Side-chain chemistry of a minibinder against a DUF6998 protein

A protein surface that mixes charged and nonpolar groups poses a double problem: a binder must cover the nonpolar parts while compensating every polar group it takes out of water. The site considered here, on a DUF6998 domain-containing protein from Actinomycetes, is such a surface, with many arginines scattered among hydrophobic residues.

The target sequence is: MNDVSNHDASQAAALPDVSRLSVKNLLRLEASVVRELRRRDLVRTNNKPLGDIAEHVVWLARGGVLEPNSTKSHDITTASGHRIQVKAMANRAAGSAARFSPFRSADYDTAVFLVFDAEFDIVEAFEVKSDLIEENVRFIPHVAGRQPSLTQVRTFGTDITAEMQAAYAGIDAA

The starting minibinder, 66 residues long, is: DADSDKEFARELIRDYAPSLKDVDDAIIKYFAEIDDGGYNIAFKLNGKYYEMYSEDGYLYLEEVEN

Modelled complex:
Amino acid sequence: MNDVSNHDASQAAALPDVSRLSVKNLLRLEASVVRELRRRDLVRTNNKPLGDIAEHVVWLARGGVLEPNSTKSHDITTASGHRIQVKAMANRAAGSAARFSPFRSADYDTAVFLVFDAEFDIVEAFEVKSDLIEENVRFIPHVAGRQPSLTQVRTFGTDITAEMQAAYAGIDAA
Amino acid sequence: DADSDKEFARELIRDYAPSLKDVDDAIIKYFAEIDDGGYNIAFKLNGKYYEMYSEDGYLYLEEVEN
């Protein structure tokens, strides 16, 4: 049985019905809206849900507590006290590695990196000890932090792709 | 699709680096959306390599080595 009837609203004025969209399709829609608003020079910067969704995926996989946004050192504390910083990107034009957002503190135990593709499927994920970030990723003064590239993360990290894909597949479950 | 994403990257380049000419010819090496709301764009233009990246209203454009 279809969830939506064509009798409900004027087609000329209707907004998309987002209440039935998957998380993946909500991310795709949001990215398209932001791209159009930026093309019109109406937006400059904003917080995007990708980061919050990525943290939720890692939380589904690892459990524990999602830290408040005011906590700058890490995003998740597991039940054993392990502190995880989450980084994510969505590669829109595949080809070469991009940089993740900077680490401005070494006060975490591991970083988990999620790589989404242009359709917002998770295609890669890695876990890297904070020591390896500190030892191998240069400090960049004008961003006041260390910005690992995807190439570096692939080199130093433990591949956790399957674990994160499984967590993401469950994100729409009640 | 990949071609529309590359054209969006070129539009970002034109908007935030208006001193660069002939951006239609830019070869986009990568374009990623970052979890902090920014974008990373690596591109080749007129024989030079660039990385562009926005954060908190600042745009960083650097000429980089290949």

All structures are computed, and each effect on binding is a judgement drawn from a prediction of the interface, not a measurement. The starting design, which cannot be placed reliably on the target, is the initial running best.

Trial 1, I34T+D35E, alters the binder's first strand and the following loop, and is predicted to impair binding. Neither design has a dependable placement, so contacts cannot explain the difference.

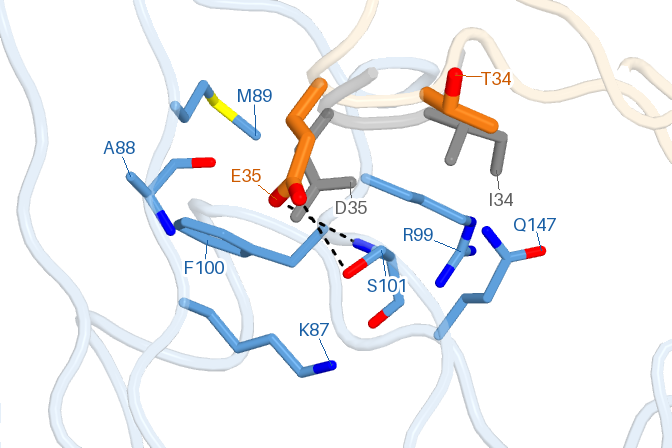
I34T+D35E near target Lys87, Met89 and Ser101, with old side chains in gray, new ones in orange and target residues in blue. Only one of the repeated predictions is pictured each time, with dashes for its possible hydrogen bonds; the text follows the consensus of the predictions, so the two can differ.

Trial 2 makes Y16L+E55Q, in the first helix and third strand, and gives a poorer predicted binder. Again there is no trustworthy interface to interpret, and the starting design stays.

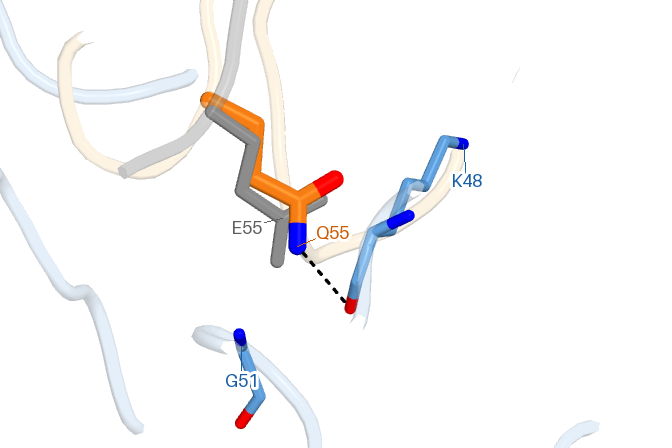
E55Q with target Lys48 and Gly51.

In trial 3, I34L, predicted affinity increases greatly. The binder now takes up a defined position, with Leu34 of its first strand against target Met89, Phe100 and Ser101. Leucine and isoleucine are equal in size and similarly hydrophobic, so shape is the likely cause: branching one carbon farther from the backbone may fit this patch better. This design becomes the running best.

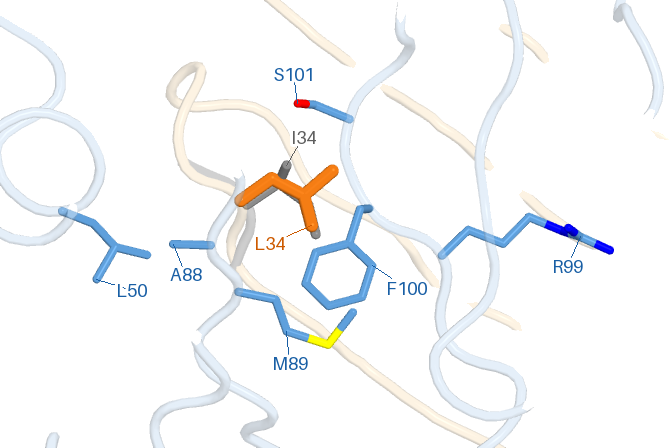
I34L with target Met89, Phe100 and Ser101.

Trial 4 introduces L59T in the fourth strand, and the modelled interface deteriorates sharply. Binder Leu59 has no consistent target contact, so the loss of a defined complex has no direct explanation. The leucine may support the binder's own fold.

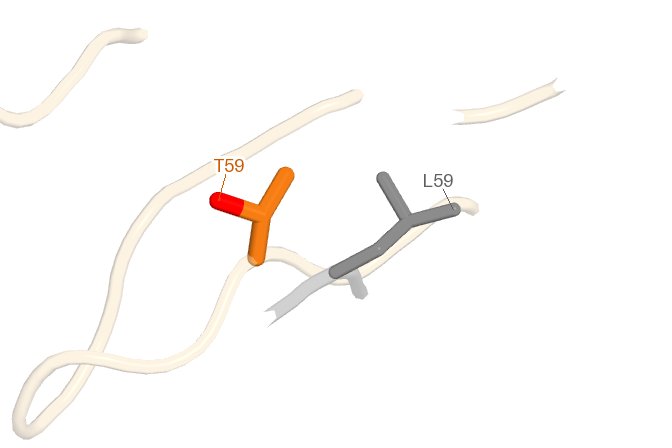
L59T, with no target residue near enough to be drawn.

Trial 5, Y30S in the first strand, is predicted to impair binding severely. Binder Tyr30 lies over target Gly95, Ala97 and Ala98 and hydrogen-bonds to the Ala97 backbone. Such small residues leave a loop accessible to a flat ring. Serine keeps a hydroxyl but probably lacks the reach and surface needed, and the placement becomes uncertain.

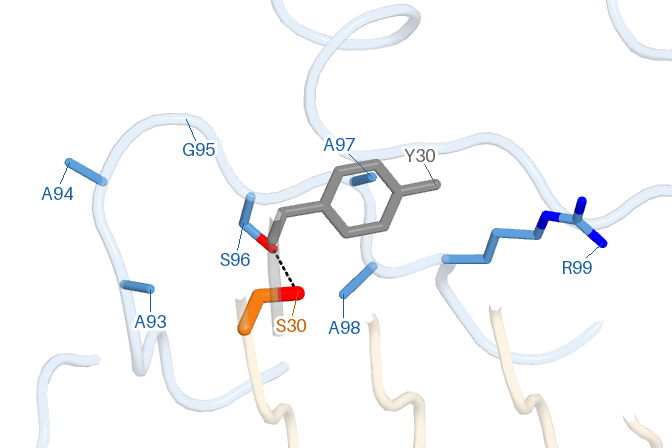
Y30S beside target Gly95, Ala97 and Ala98.

With L34T in trial 6, predicted affinity decreases steeply. The fit against target Met89, Phe100 and Ser101 gives way to an undefined complex. Threonine is smaller and more polar than leucine and, like isoleucine, branches at the beta carbon, which supports the argument from shape.

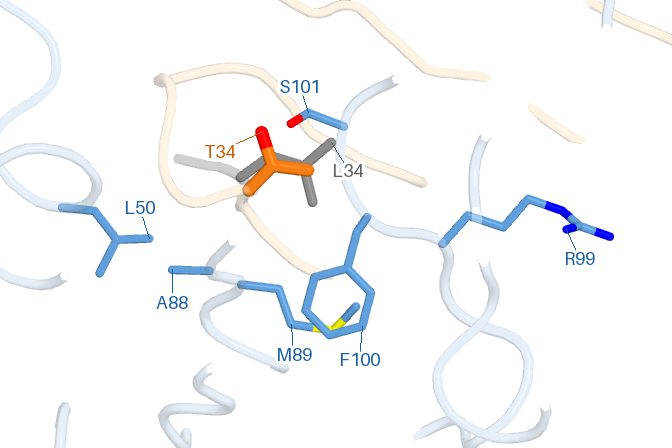
L34T with target Met89, Phe100 and Ser101.

Trial 7 combines A2L+D15E+Y58F and yields a better predicted binder. None of the old residues engages the target consistently, whereas each replacement does. In the binder's first helix, Leu2 meets target Ala93, and Glu15, one methylene longer than aspartate, forms a salt bridge with target Arg38. In the fourth strand, Phe58 rests against target His142 and Val143. The credit cannot be divided, and all three edits join Leu34 in the running best.

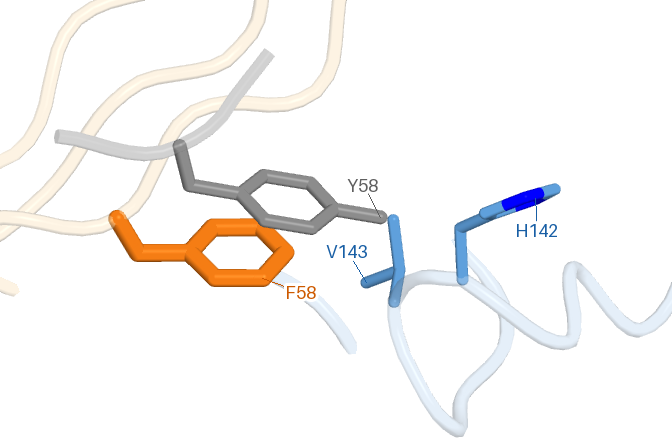
Y58F with target His142 and Val143.

Trial 8, K6F+Y16F in the first helix, gives a much poorer predicted binder with no reliable placement. Beforehand, binder Lys6 contacts target Ala93 and binder Tyr16 only grazes target Arg38. Both edits remove polar groups from the helix, but these modest contacts do not account for so large a loss.

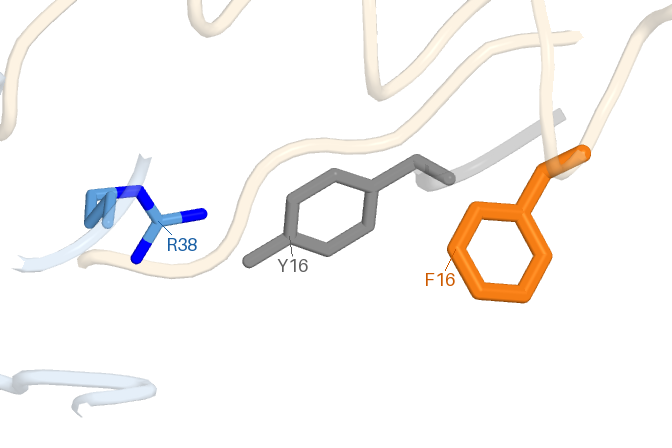
Y16F with target Arg38.

In trial 9, L2F+E62Y, the modelled interface deteriorates. Binder Phe2 loses the leucine's contact with target Ala93. In the fourth strand, Tyr62 trades a salt bridge with target Arg138 for a hydrogen bond to target Arg99 and contact with His142. Elsewhere, binder Tyr60 leaves target Ile140, while binder Glu33 and Glu55 pair with target Arg92 and Arg104, respectively. The new interactions apparently fail to repay those surrendered.

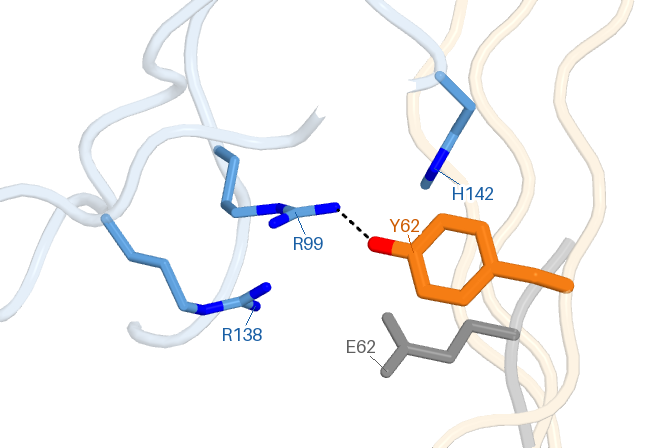
E62Y with target Arg99, Arg138 and His142.

Trial 10 makes L12I+F31Y+A42I, and predicted affinity decreases greatly. In the running best, the binder's helical Leu12 brushes target Arg38, and its second-strand Ala42 has no regular target partner. Its first-strand Phe31 lies against target Arg92 and shares backbone hydrogen bonds with Arg92 and Ala93. The variant has no clear position, perhaps because this pairing or the binder's core is disturbed, but no single edit can be blamed.

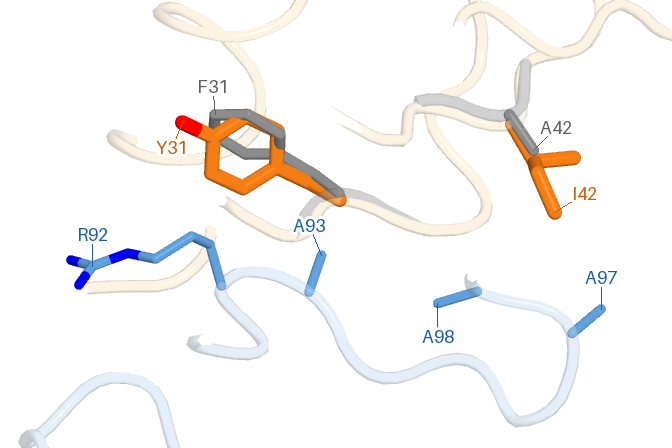
F31Y+A42I with target Arg92, Ala93, Ala97 and Ala98.

Trial 11, A32D+D35Y, is predicted to impair binding heavily. Binder Ala32, in the first strand, touches target Met89. The binder's loop residue Asp35 sits against target Lys87 and Ala88, hydrogen-bonding to the Ala88 backbone and to Ser101. Either a charge beside methionine or a ring in this close polar network could explain why the variant no longer docks convincingly.

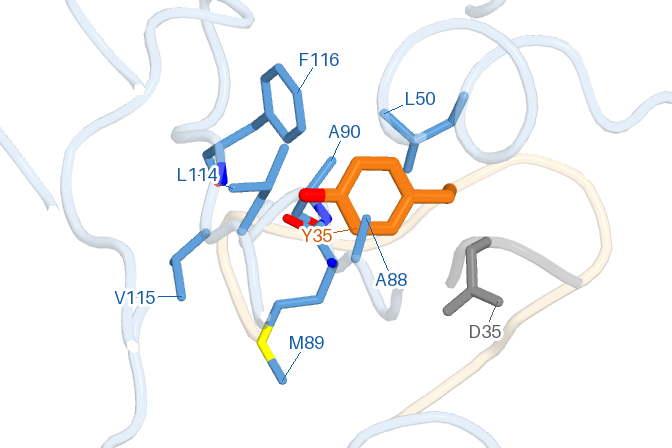
D35Y with target Leu50, Ala88 and Met89.

Trial 12, E7A+E11R+F31I, produces a poorer predicted binder. In the binder's helix, position 7 remains without a stable partner, while the previously unengaged position 11 now reaches target Asp41 and the backbone of Arg38 and Arg39. Binder Glu15 also gains a salt bridge with target Arg44. Binder Ile31, however, keeps only the backbone bond to target Arg92, losing the packing there and the bond to Ala93. That loss may outweigh the gains, although the edit is not tested alone.

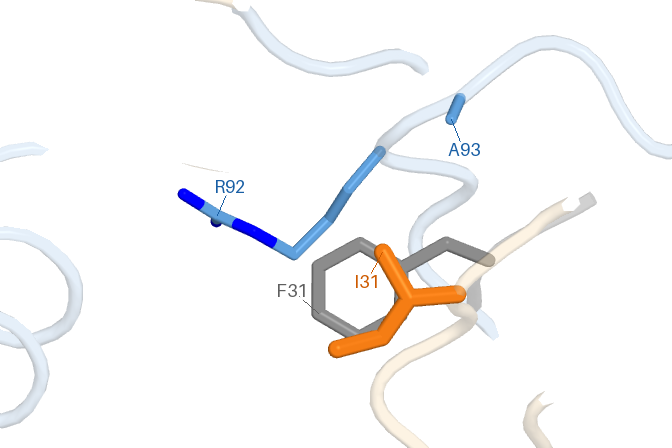
F31I with target Arg92 and Ala93.

With E33I in trial 13, the modelled interface deteriorates drastically. Binder Glu33, in the first strand, shares a backbone hydrogen bond with target Ala90 and lies near the like-charged target Glu30. Removing that repulsion might seem helpful, yet the complex loses definition. Glutamate may suit the nearby target Arg92, or a branched hydrophobic side chain may fit badly here.

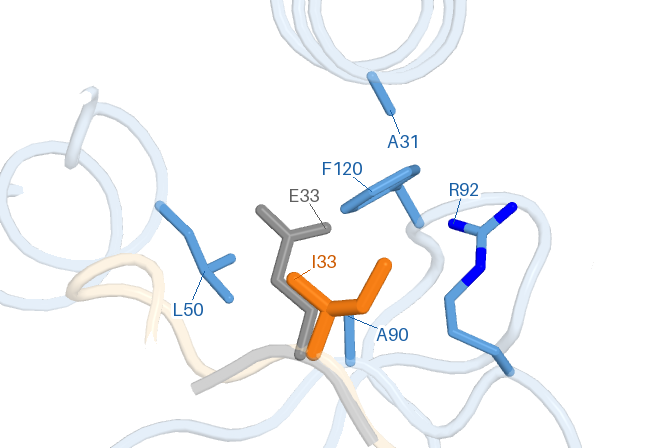
E33I with target Ala90, Arg92 and Phe120.

Trial 14, Y30I+D35W, gives a far poorer predicted binder, again of uncertain placement. It removes both the ring covering target Gly95, Ala97 and Ala98 and the aspartate bonded to target Ala88 and Ser101. Either loss could be responsible.

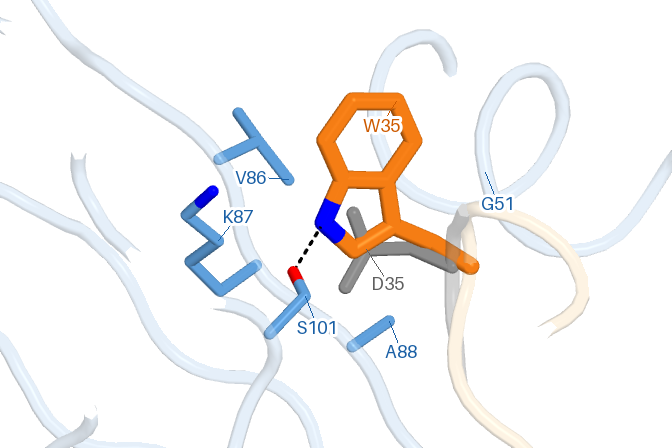
D35W with target Lys87, Ala88 and Ser101.

In trial 15, L34P+D35N, predicted affinity decreases sharply and no dependable complex forms. Proline is unlikely to cover target Met89 and Phe100 as leucine does, and it tends to distort strands. Asparagine keeps aspartate's size without its charge, but this pair cannot show whether it would be tolerated alone.

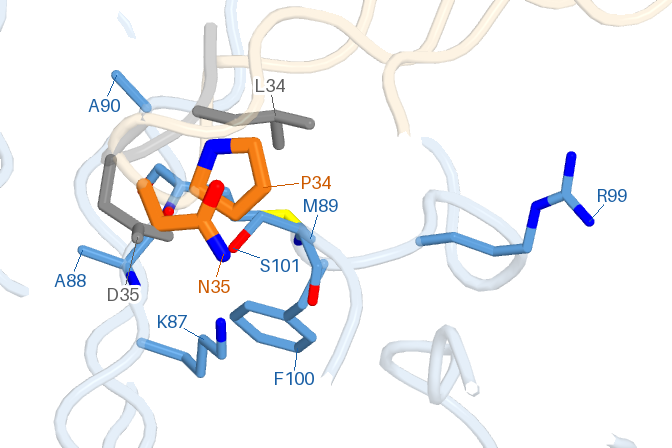
L34P+D35N with target Ala88, Met89, Phe100 and Ser101.

Trial 16, F8Y+Y53F, is predicted to impair binding. Either ring at binder position 8, in the helix, lies against target Arg35. In the third strand, binder Tyr53 contacts target Pro102, Val143 and Gln147, whereas Phe53 merely skims the latter two. Binder Tyr60 and Glu62 also lose target Ile140 and Arg138, though binder Glu33 gains a salt bridge with target Arg92. The Tyr53 hydroxyl may help seat the sheet, but its effect is not isolated.

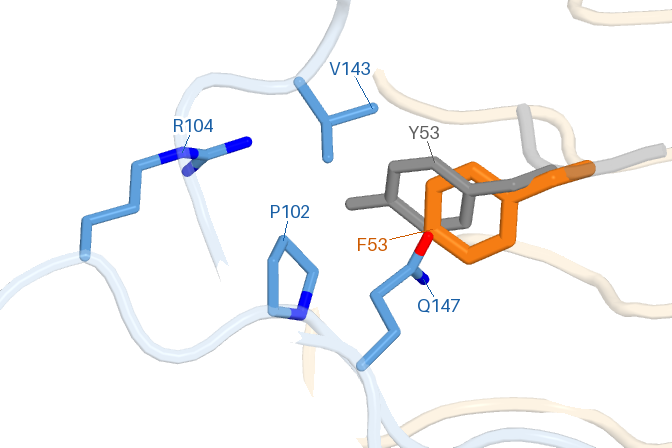
Y53F with target Pro102, Val143 and Gln147.

Trial 17 makes E55V+Y60N, in the third and fourth strands, and the modelled interface improves. Binder Val55 gives up the glutamate's marginal contact with target Arg104. Binder Asn60 stays against target His142 and Val143 but, unlike tyrosine, does not reach Ile140. Since both positions lose contacts, these do not explain the gain. Both edits are kept.

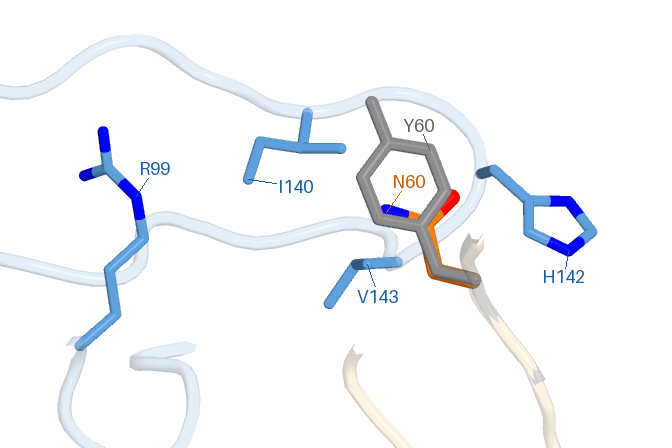
Y60N with target Ile140, His142 and Val143.

The best design overall carries A2L+D15E+I34L+E55V+Y58F+Y60N. It is a far better predicted binder than the start and has a confidently modelled interface. Its sequence is: DLDSDKEFARELIREYAPSLKDVDDAIIKYFAELDDGGYNIAFKLNGKYYEMYSVDGFLNLEEVEN

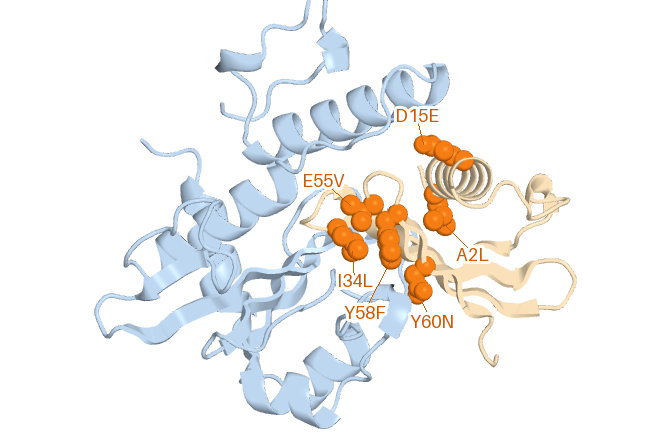
The whole final complex, with the target in pale blue, the binder in pale orange and side chains that differ from the start as orange spheres.

The predictions favor a binder whose residues 30 to 35 run along the target, pairing backbone to backbone with target Ala88, Ala90, Arg92 and Ala93. Single edits give the clearest preferences: leucine at binder position 34 against target Met89 and Phe100, tyrosine at 30 over the target's glycine and alanine loop, glutamate at 33, and leucine at 59, possibly for the fold. Combined edits suggest, less firmly, keeping the binder's aromatic Phe31, small Ala32 and compact, hydrogen-bonding Asp35.

Around this strand, the favored design sets binder Asp5, Glu15, Glu51 and Glu62 against target arginines, and the rings of binder Tyr53 and Phe58 against the surface around target Val143. The predictions disfavor isoleucine or threonine at binder position 34, along with combinations that put proline there, a charge at 32 or a large ring at 35. Nor do they reward extra salt bridges that come at the expense of established packing.